Stepwise changes to a minibinder against a DUF4440 domain-containing protein

The target was a DUF4440 domain-containing protein.

Target sequence: MSNQMDQAIQSVIDLHVLIENVFTGKNAEQSLSPLLDSFDQNFKMVTVQGHSIGFAEVNSLFSQNIGKKPSLKINIIKNTALYEFENYCWVQYQEHQQTDETETVRTSTACIRVEDKKCSWVYLHETLVPSS

Starting binder: NYYYPFSREDFNEDLTLLKAKLENLWENGEADEEELREIAEDWMETANDPEFREKAEEFLEELLQ

A model of the two together, with the target as the first chain:
Amino acid sequence: MSNQMDQAIQSVIDLHVLIENVFTGKNAEQSLSPLLDSFDQNFKMVTVQGHSIGFAEVNSLFSQNIGKKPSLKINIIKNTALYEFENYCWVQYQEHQQTDETETVRTSTACIRVEDKKCSWVYLHETLVPSS
Amino acid sequence: NYYYPFSREDFNEDLTLLKAKLENLWENGEADEEELREIAEDWMETANDPEFREKAEEFLEELLQ
Repeated sequence: MSNQMDQAIQSVIDLHVLIENVFTGKNAEQSLSPLLDSFDQNFKMVTVQGHSIGFAEVNSLFSQNIGKKPSLKINIIKNTALYEFENYCWVQYQEHQQTDETETVRTSTACIRVEDKKCSWVYLHETLVPSS
Repeated sequence: NYYYPFSREDFNEDLTLLKAKLENLWENGEADEEELREIAEDWMETANDPEFREKAEEFLEELLQ
């Protein structure tokens, strides 16, 4: 695995620590800015509901929902390198989310651009893994 | 299609995302009124929730006026 792919794989873990911090409110003040800085200004994603959104929507989601899921726990599973071209790394992972009220698993595919020491998320596509 | 669970947490998050999307497209001139109404209708149909529809329509009317 290349050095940049190692960084992209680690970015999946690091991003979700920041997301959990913001939603739980634990260390949210120190996590929000690094979380938002992890997304490219031209970031695009498809949500589990099939909606296309960009950076403005992600910014609003995290900024307006600090502490709104105090029991949230996120675990990253099967964090896999898919493909790399130039400084873009494609990864696929599963995200297990659990709160007091819900438990879900998403299979997600992301494109992460690596420049020196910085990972920038440029694309994310999430699908919901059906519960049995 | 009803296989996606739509919780209270999903309601709030999806409404936040929709409002941000409509506002961003409108303020940047990237969509006209008809396109915004189509986007909002899509999200309202996916949510399949009368309260979501009511709040989304209220926001859209405020944005477009």

All structures and binding changes described here are computational predictions, not experimental observations.

In the first step, the p.Leu17Ile variant was predicted to lose much of the starting binder's affinity. Leu17, in the binder's first helix, lay against the target's Ile53, Glu57 and Leu61. Isoleucine reached the same residues, although binder Phe6 lost touch with target Gln49, and binder Asn24 with target Ala56. Isoleucine branches closer to the backbone and suits a helix less well, so it may have seated the helix poorly on this largely hydrophobic patch.

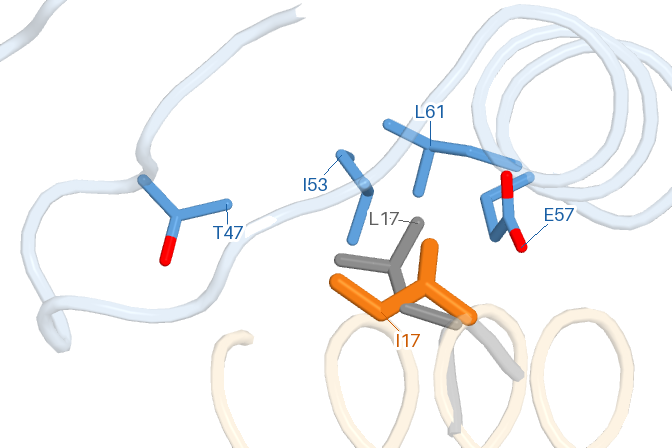
Close-up of p.Leu17Ile with target Thr47, Ile53, Glu57 and Leu61, showing the old side chain in gray, the new one in orange and the target's residues in blue. In every panel, a dashed line is a polar contact in that particular model; the text follows the consensus of the predictions, so the two can differ.

With p.Glu9Asp/p.Glu13Asp, the binder was expected to bind more strongly, and this became the running best. Both changes shortened an acidic side chain in the first helix. Asp9 still touched target Lys69 but no longer sat near the like charge of target Glu101. Asp13 kept the contact with target Leu61 and the salt bridge to Lys69, while binder Thr16 gained a hydrogen bond to target Asn65. Less repulsion was a plausible reason for the gain, though this step could not separate the two changes.

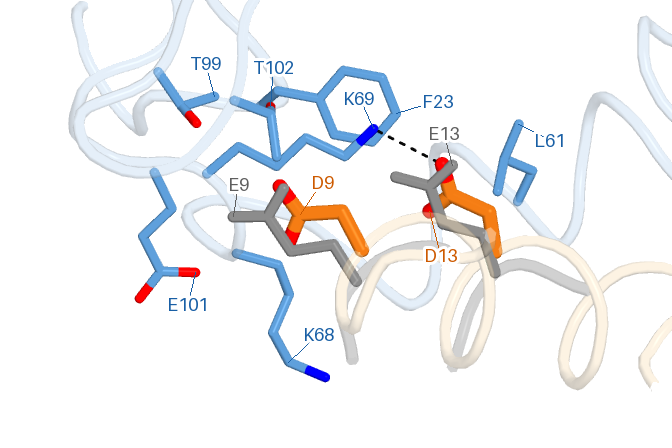
Close-up of p.Glu9Asp/p.Glu13Asp with target Phe23, Leu61, Lys68, Lys69, Thr99, Glu101 and Thr102.

For p.Asp9Glu/p.Asp13Val, the prediction was looser binding than the running best. Glu9 reached further, touching target Thr99 and hydrogen bonding to Thr102, but it brought its charge back toward Glu101. Val13 still met target Leu61 but could not form a salt bridge with Lys69. Either electrostatic cost may have outweighed the new contacts.

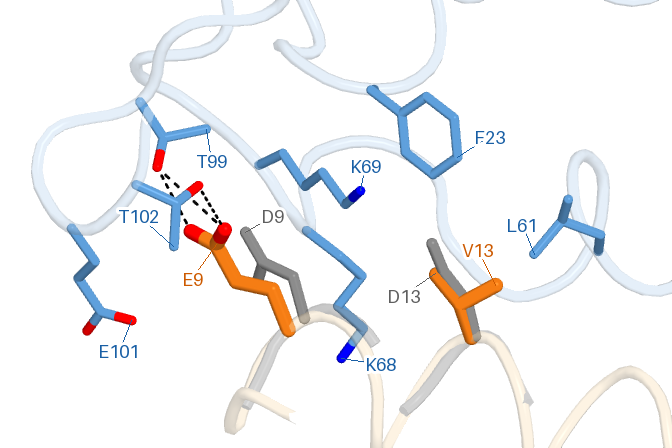
Close-up of p.Asp9Glu/p.Asp13Val with target Phe23, Leu61, Lys68, Lys69, Thr99, Glu101 and Thr102.

The p.Pro5Glu/p.Thr16Ser variant was predicted to suffer a large loss of affinity. Pro5, in the binder's N-terminal loop, had only grazed target Gln49 and Leu128, and glutamate found no lasting partner. Thr16 had rested against target Ser60 and Gln64 and bonded to Asn65, whereas serine merely brushed Leu61 and Asn65. Losing threonine's methyl group probably loosened that fit, but losing the proline could also have made the loop floppier.

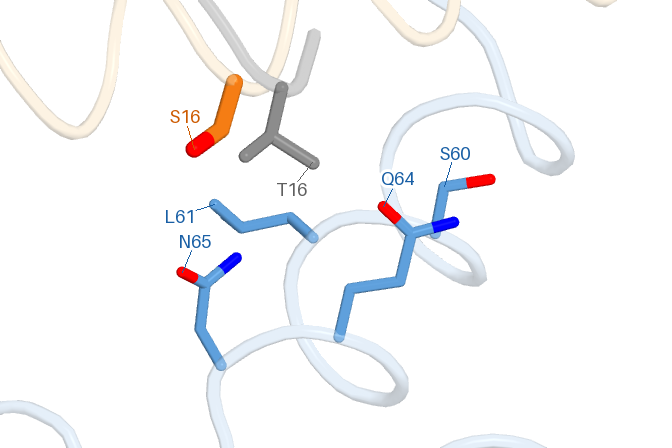
Close-up of p.Thr16Ser with target Ser60, Leu61, Gln64 and Asn65.

Changed by p.Pro5Ile/p.Thr16Tyr, the binder was expected to bind much less strongly. Ile5 only skimmed target Leu128. Tyr16 covered target Ser60, Leu61 and Gln64 but lacked the bond to Asn65, and new contacts from the binder's Phe6 and Ser7 did not compensate. The ring may have been too bulky here, although this step also removed the proline, which left the cause open.

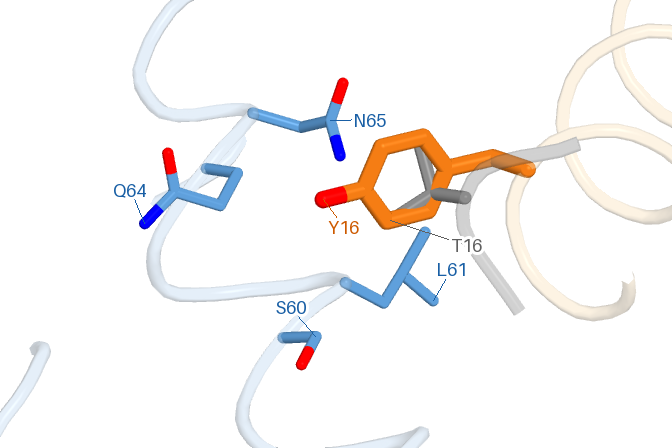
Close-up of p.Thr16Tyr with target Ser60, Leu61, Gln64 and Asn65.

As for p.Asp14Gly, the modelled binding was far looser. Asp14 had only light contact with target Gln49 and His51, and glycine lost even that. Binder Asp10 gained a salt bridge to target Arg106, but binder Thr16 moved onto target Leu61 and away from Ser60, Gln64 and Asn65. Since glycine tends to destabilize helices, the damage probably came through the first helix as a whole.

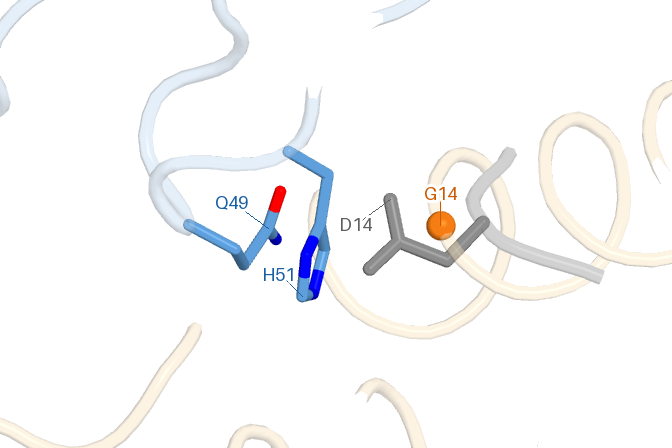
Close-up of p.Asp14Gly with target Gln49 and His51.

The p.Trp43Asp/p.Thr46Asn variant was computed to lose a great deal of affinity. In the binder's second helix, Trp43 had covered the target strand residues His51 and Ile53, with Thr46 also against His51. Asp43 hydrogen bonded to His51 but left Ile53, and Asn46 made no consistent contact. The binder settled in a different position, where its Leu17 also lost Ile53. Small polar side chains were probably a poor substitute for the broad ring, though neither change was tested alone.

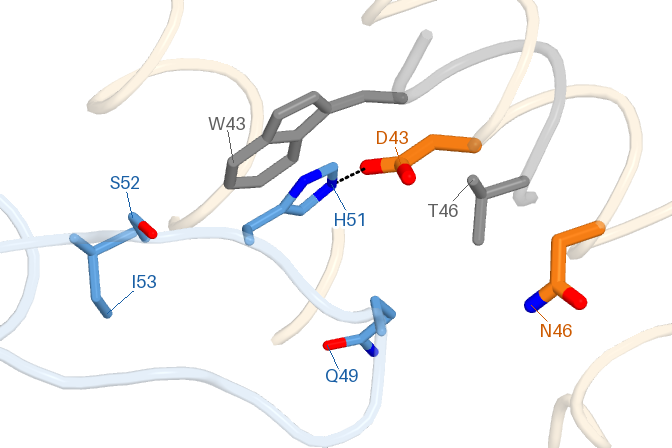
Close-up of p.Trp43Asp/p.Thr46Asn with target Gln49, His51, Ser52 and Ile53.

Given p.Asp14Tyr/p.Thr46Ile, the binder was expected to bind about as strongly as the running best, which stayed in place. Tyr14 made fuller contact than aspartate with target Gln49 and His51, including a hydrogen bond to the histidine. Ile46 traded His51 for Gln49, and binder Asp9 came near target Glu101. Gains and costs may have cancelled, but position 14 evidently had room for a large neutral residue.

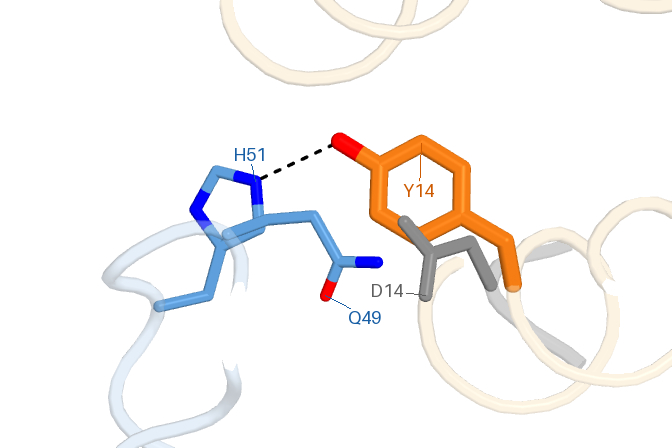
Close-up of p.Asp14Tyr with target Gln49 and His51.

For p.Thr46His, the prediction was looser binding. Histidine kept threonine's contact with target His51, added Gln49 and hydrogen bonded to that residue's backbone, while binder Phe6 lost Gln49. The contacts did not readily explain the decline; perhaps a ring fitted this spot less comfortably than a compact side chain.

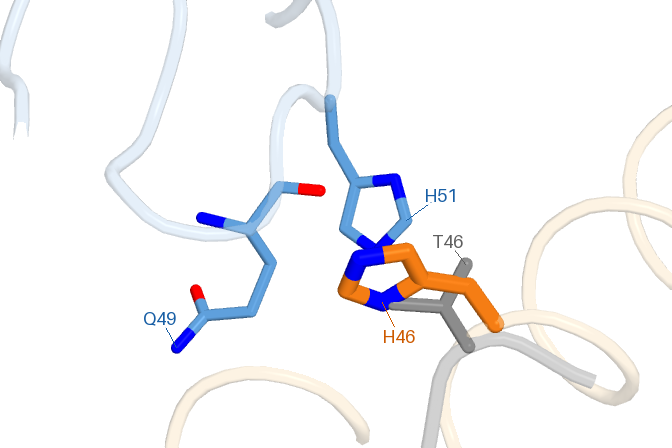
Close-up of p.Thr46His with target Gln49 and His51.

The p.Pro5Phe/p.Ala20Val variant was predicted to lose affinity heavily. Phe5 only grazed target Gln49. Ala20, in the first helix, had sat against target Glu57, and valine reached Ser60 as well, while binder Thr16 lost both Ser60 and Gln64. Valine may have wedged the binder and target helices apart, but the missing proline was again a competing explanation.

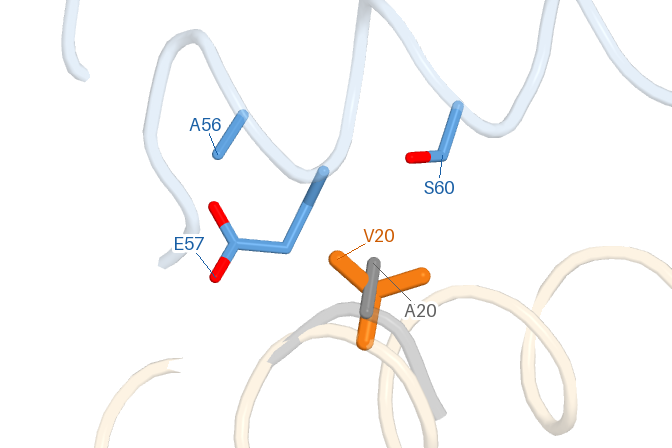
Close-up of p.Ala20Val with target Ala56, Glu57 and Ser60.

With p.Asp14Gly/p.Asn24Asp, the binder was expected to bind far less strongly. Asp24, further along the first helix, touched target Ala56 just as asparagine had. Gly14 again had no stable partner, and binder Thr16 again lost target Gln64 and Asn65. Glycine alone had already caused a large predicted loss, so this step said little about position 24.

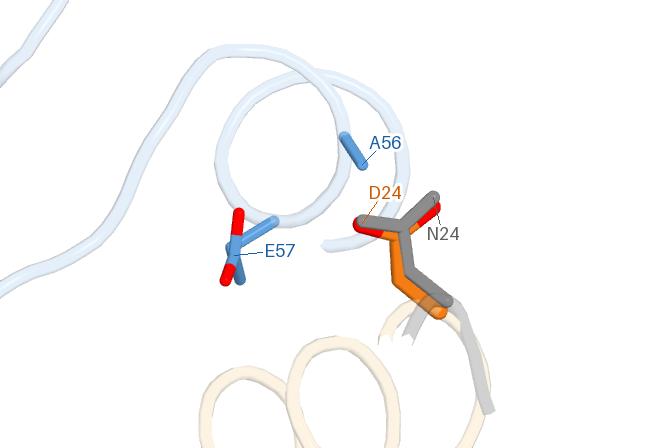
Close-up of p.Asn24Asp with target Ala56 and Glu57.

As for p.Asp13Glu, the modelled binding was about as tight as that of the running best, and the change was not kept. Glutamate retained target Leu61 and the Lys69 salt bridge and also reached Phe23, while binder Thr16 lost its bond to target Asn65. Either acid therefore seemed to serve at position 13, and that hydrogen bond looked dispensable. By inference, Asp9 had supplied most of the gain in the second step.

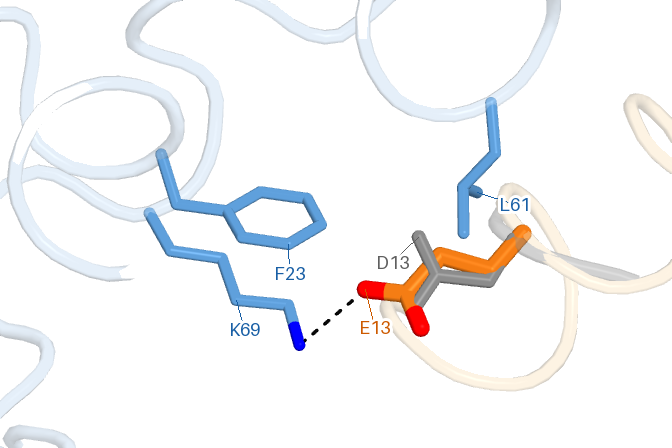
Close-up of p.Asp13Glu with target Phe23, Leu61 and Lys69.

The p.Phe6Val/p.Leu17Phe variant was computed to give up much of its affinity. The binder shifted on the target, and Val6 in its loop met target His51 where Phe6 had met Gln49. Phe17 held none of leucine's contacts with target Ile53, Glu57 and Leu61, and binder Thr16 lost Gln64 and Asn65. Together with the isoleucine result, this suggested a site selective for leucine's shape, although the loop change may have contributed.

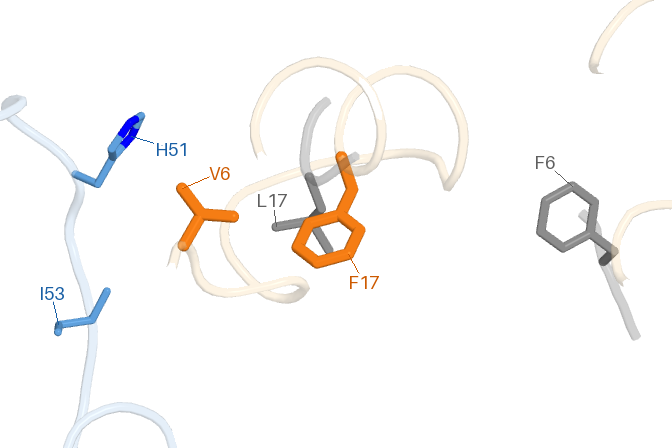
Close-up of p.Phe6Val/p.Leu17Phe with target His51 and Ile53, with the old binder laid onto the new pose.

Changed by p.Asp9Ser/p.Thr46Tyr, the binder was expected to bind less strongly. Ser9 hydrogen bonded to target Lys69 but offered it no opposite charge. Tyr46 spread from target His51 onto Gln49, and binder Phe6 lost Gln49, much as with histidine at position 46. The missing charge, the added ring or both could have been responsible.

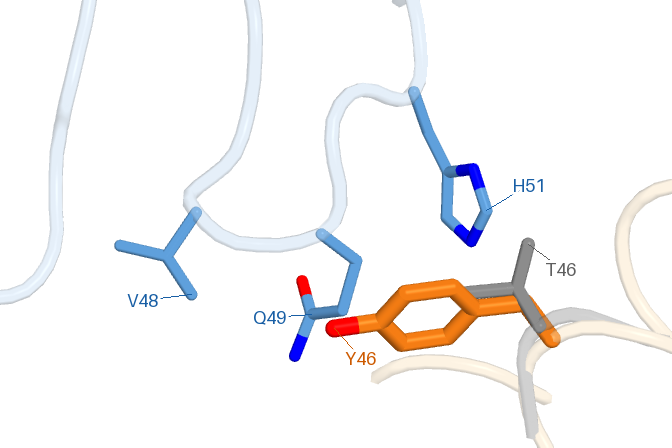
Close-up of p.Thr46Tyr with target Val48, Gln49 and His51.

For p.Tyr2Arg, the predicted binding was essentially unchanged, and the running best stood. Tyr2, in the binder's N-terminal loop, had leaned on target Pro130, while arginine made no persistent contact. That peripheral interaction apparently contributed little.

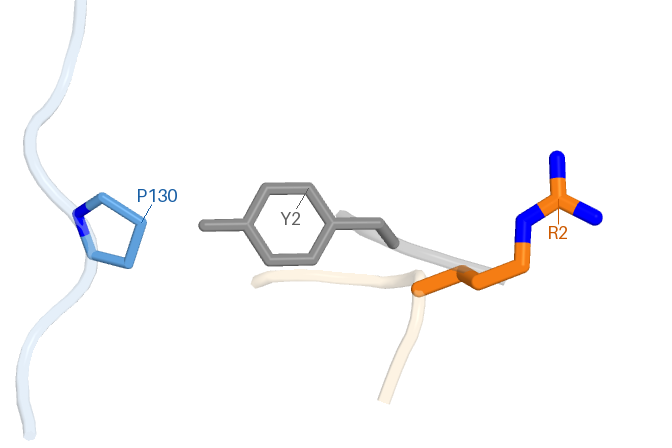
Close-up of p.Tyr2Arg with target Pro130.

The p.Asp14Asn variant was predicted to gain affinity and became the running best. Asparagine brushed target Gln49 and His51 as lightly as aspartate had, and binder Phe6 lost Gln49, so the contacts did not explain the gain. A neutral amide of similar size may have been cheaper to shield from water, without the flexibility that glycine introduced.

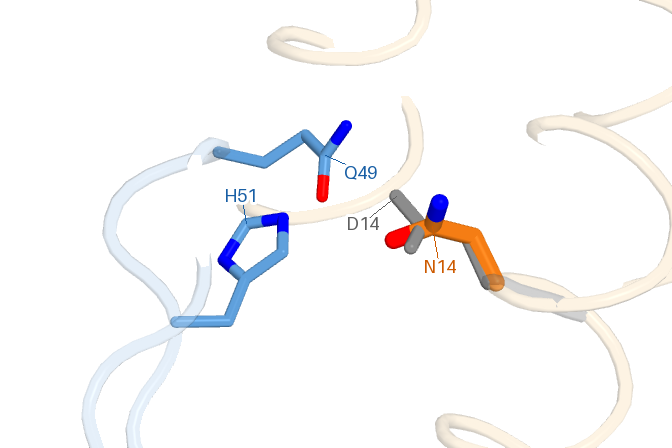
Close-up of p.Asp14Asn with target Gln49 and His51.

The best design overall carried p.Glu9Asp/p.Glu13Asp/p.Asp14Asn. It was predicted to bind far better than the starting binder, with a confidently modelled interface.

Final binder: NYYYPFSRDDFNDNLTLLKAKLENLWENGEADEEELREIAEDWMETANDPEFREKAEEFLEELLQ

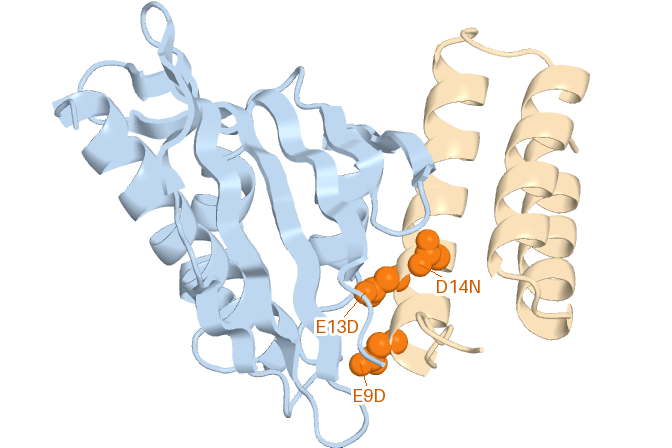
The whole final complex, with the target in pale blue, the binder in pale orange and the side chains that differ from the start as orange spheres.

The predictions favored a binder with leucine at position 17 against target Ile53, Glu57 and Leu61, flanked by compact Thr16 and Ala20 along the target's helix. They favored a short acid at binder position 9, near target Lys69 but clear of Glu101, either acid at 13 for the Lys69 salt bridge, and neutral asparagine at 14. On the second helix, the preferred arrangement was Trp43 over target His51 and Ile53, with a compact residue such as threonine at 46. Binder Lys21, bonded to the backbone of target Ser52, was part of the interface but was never varied.

The clearest things to avoid, by these predictions, were glycine at binder position 14, isoleucine at 17 and histidine at 46. Replacing Pro5, Thr16, Ala20 or Trp43 also looked risky, though that evidence came only from paired changes. Extra contacts often accompanied weaker predicted binding, so shape and charge placement were the better guides.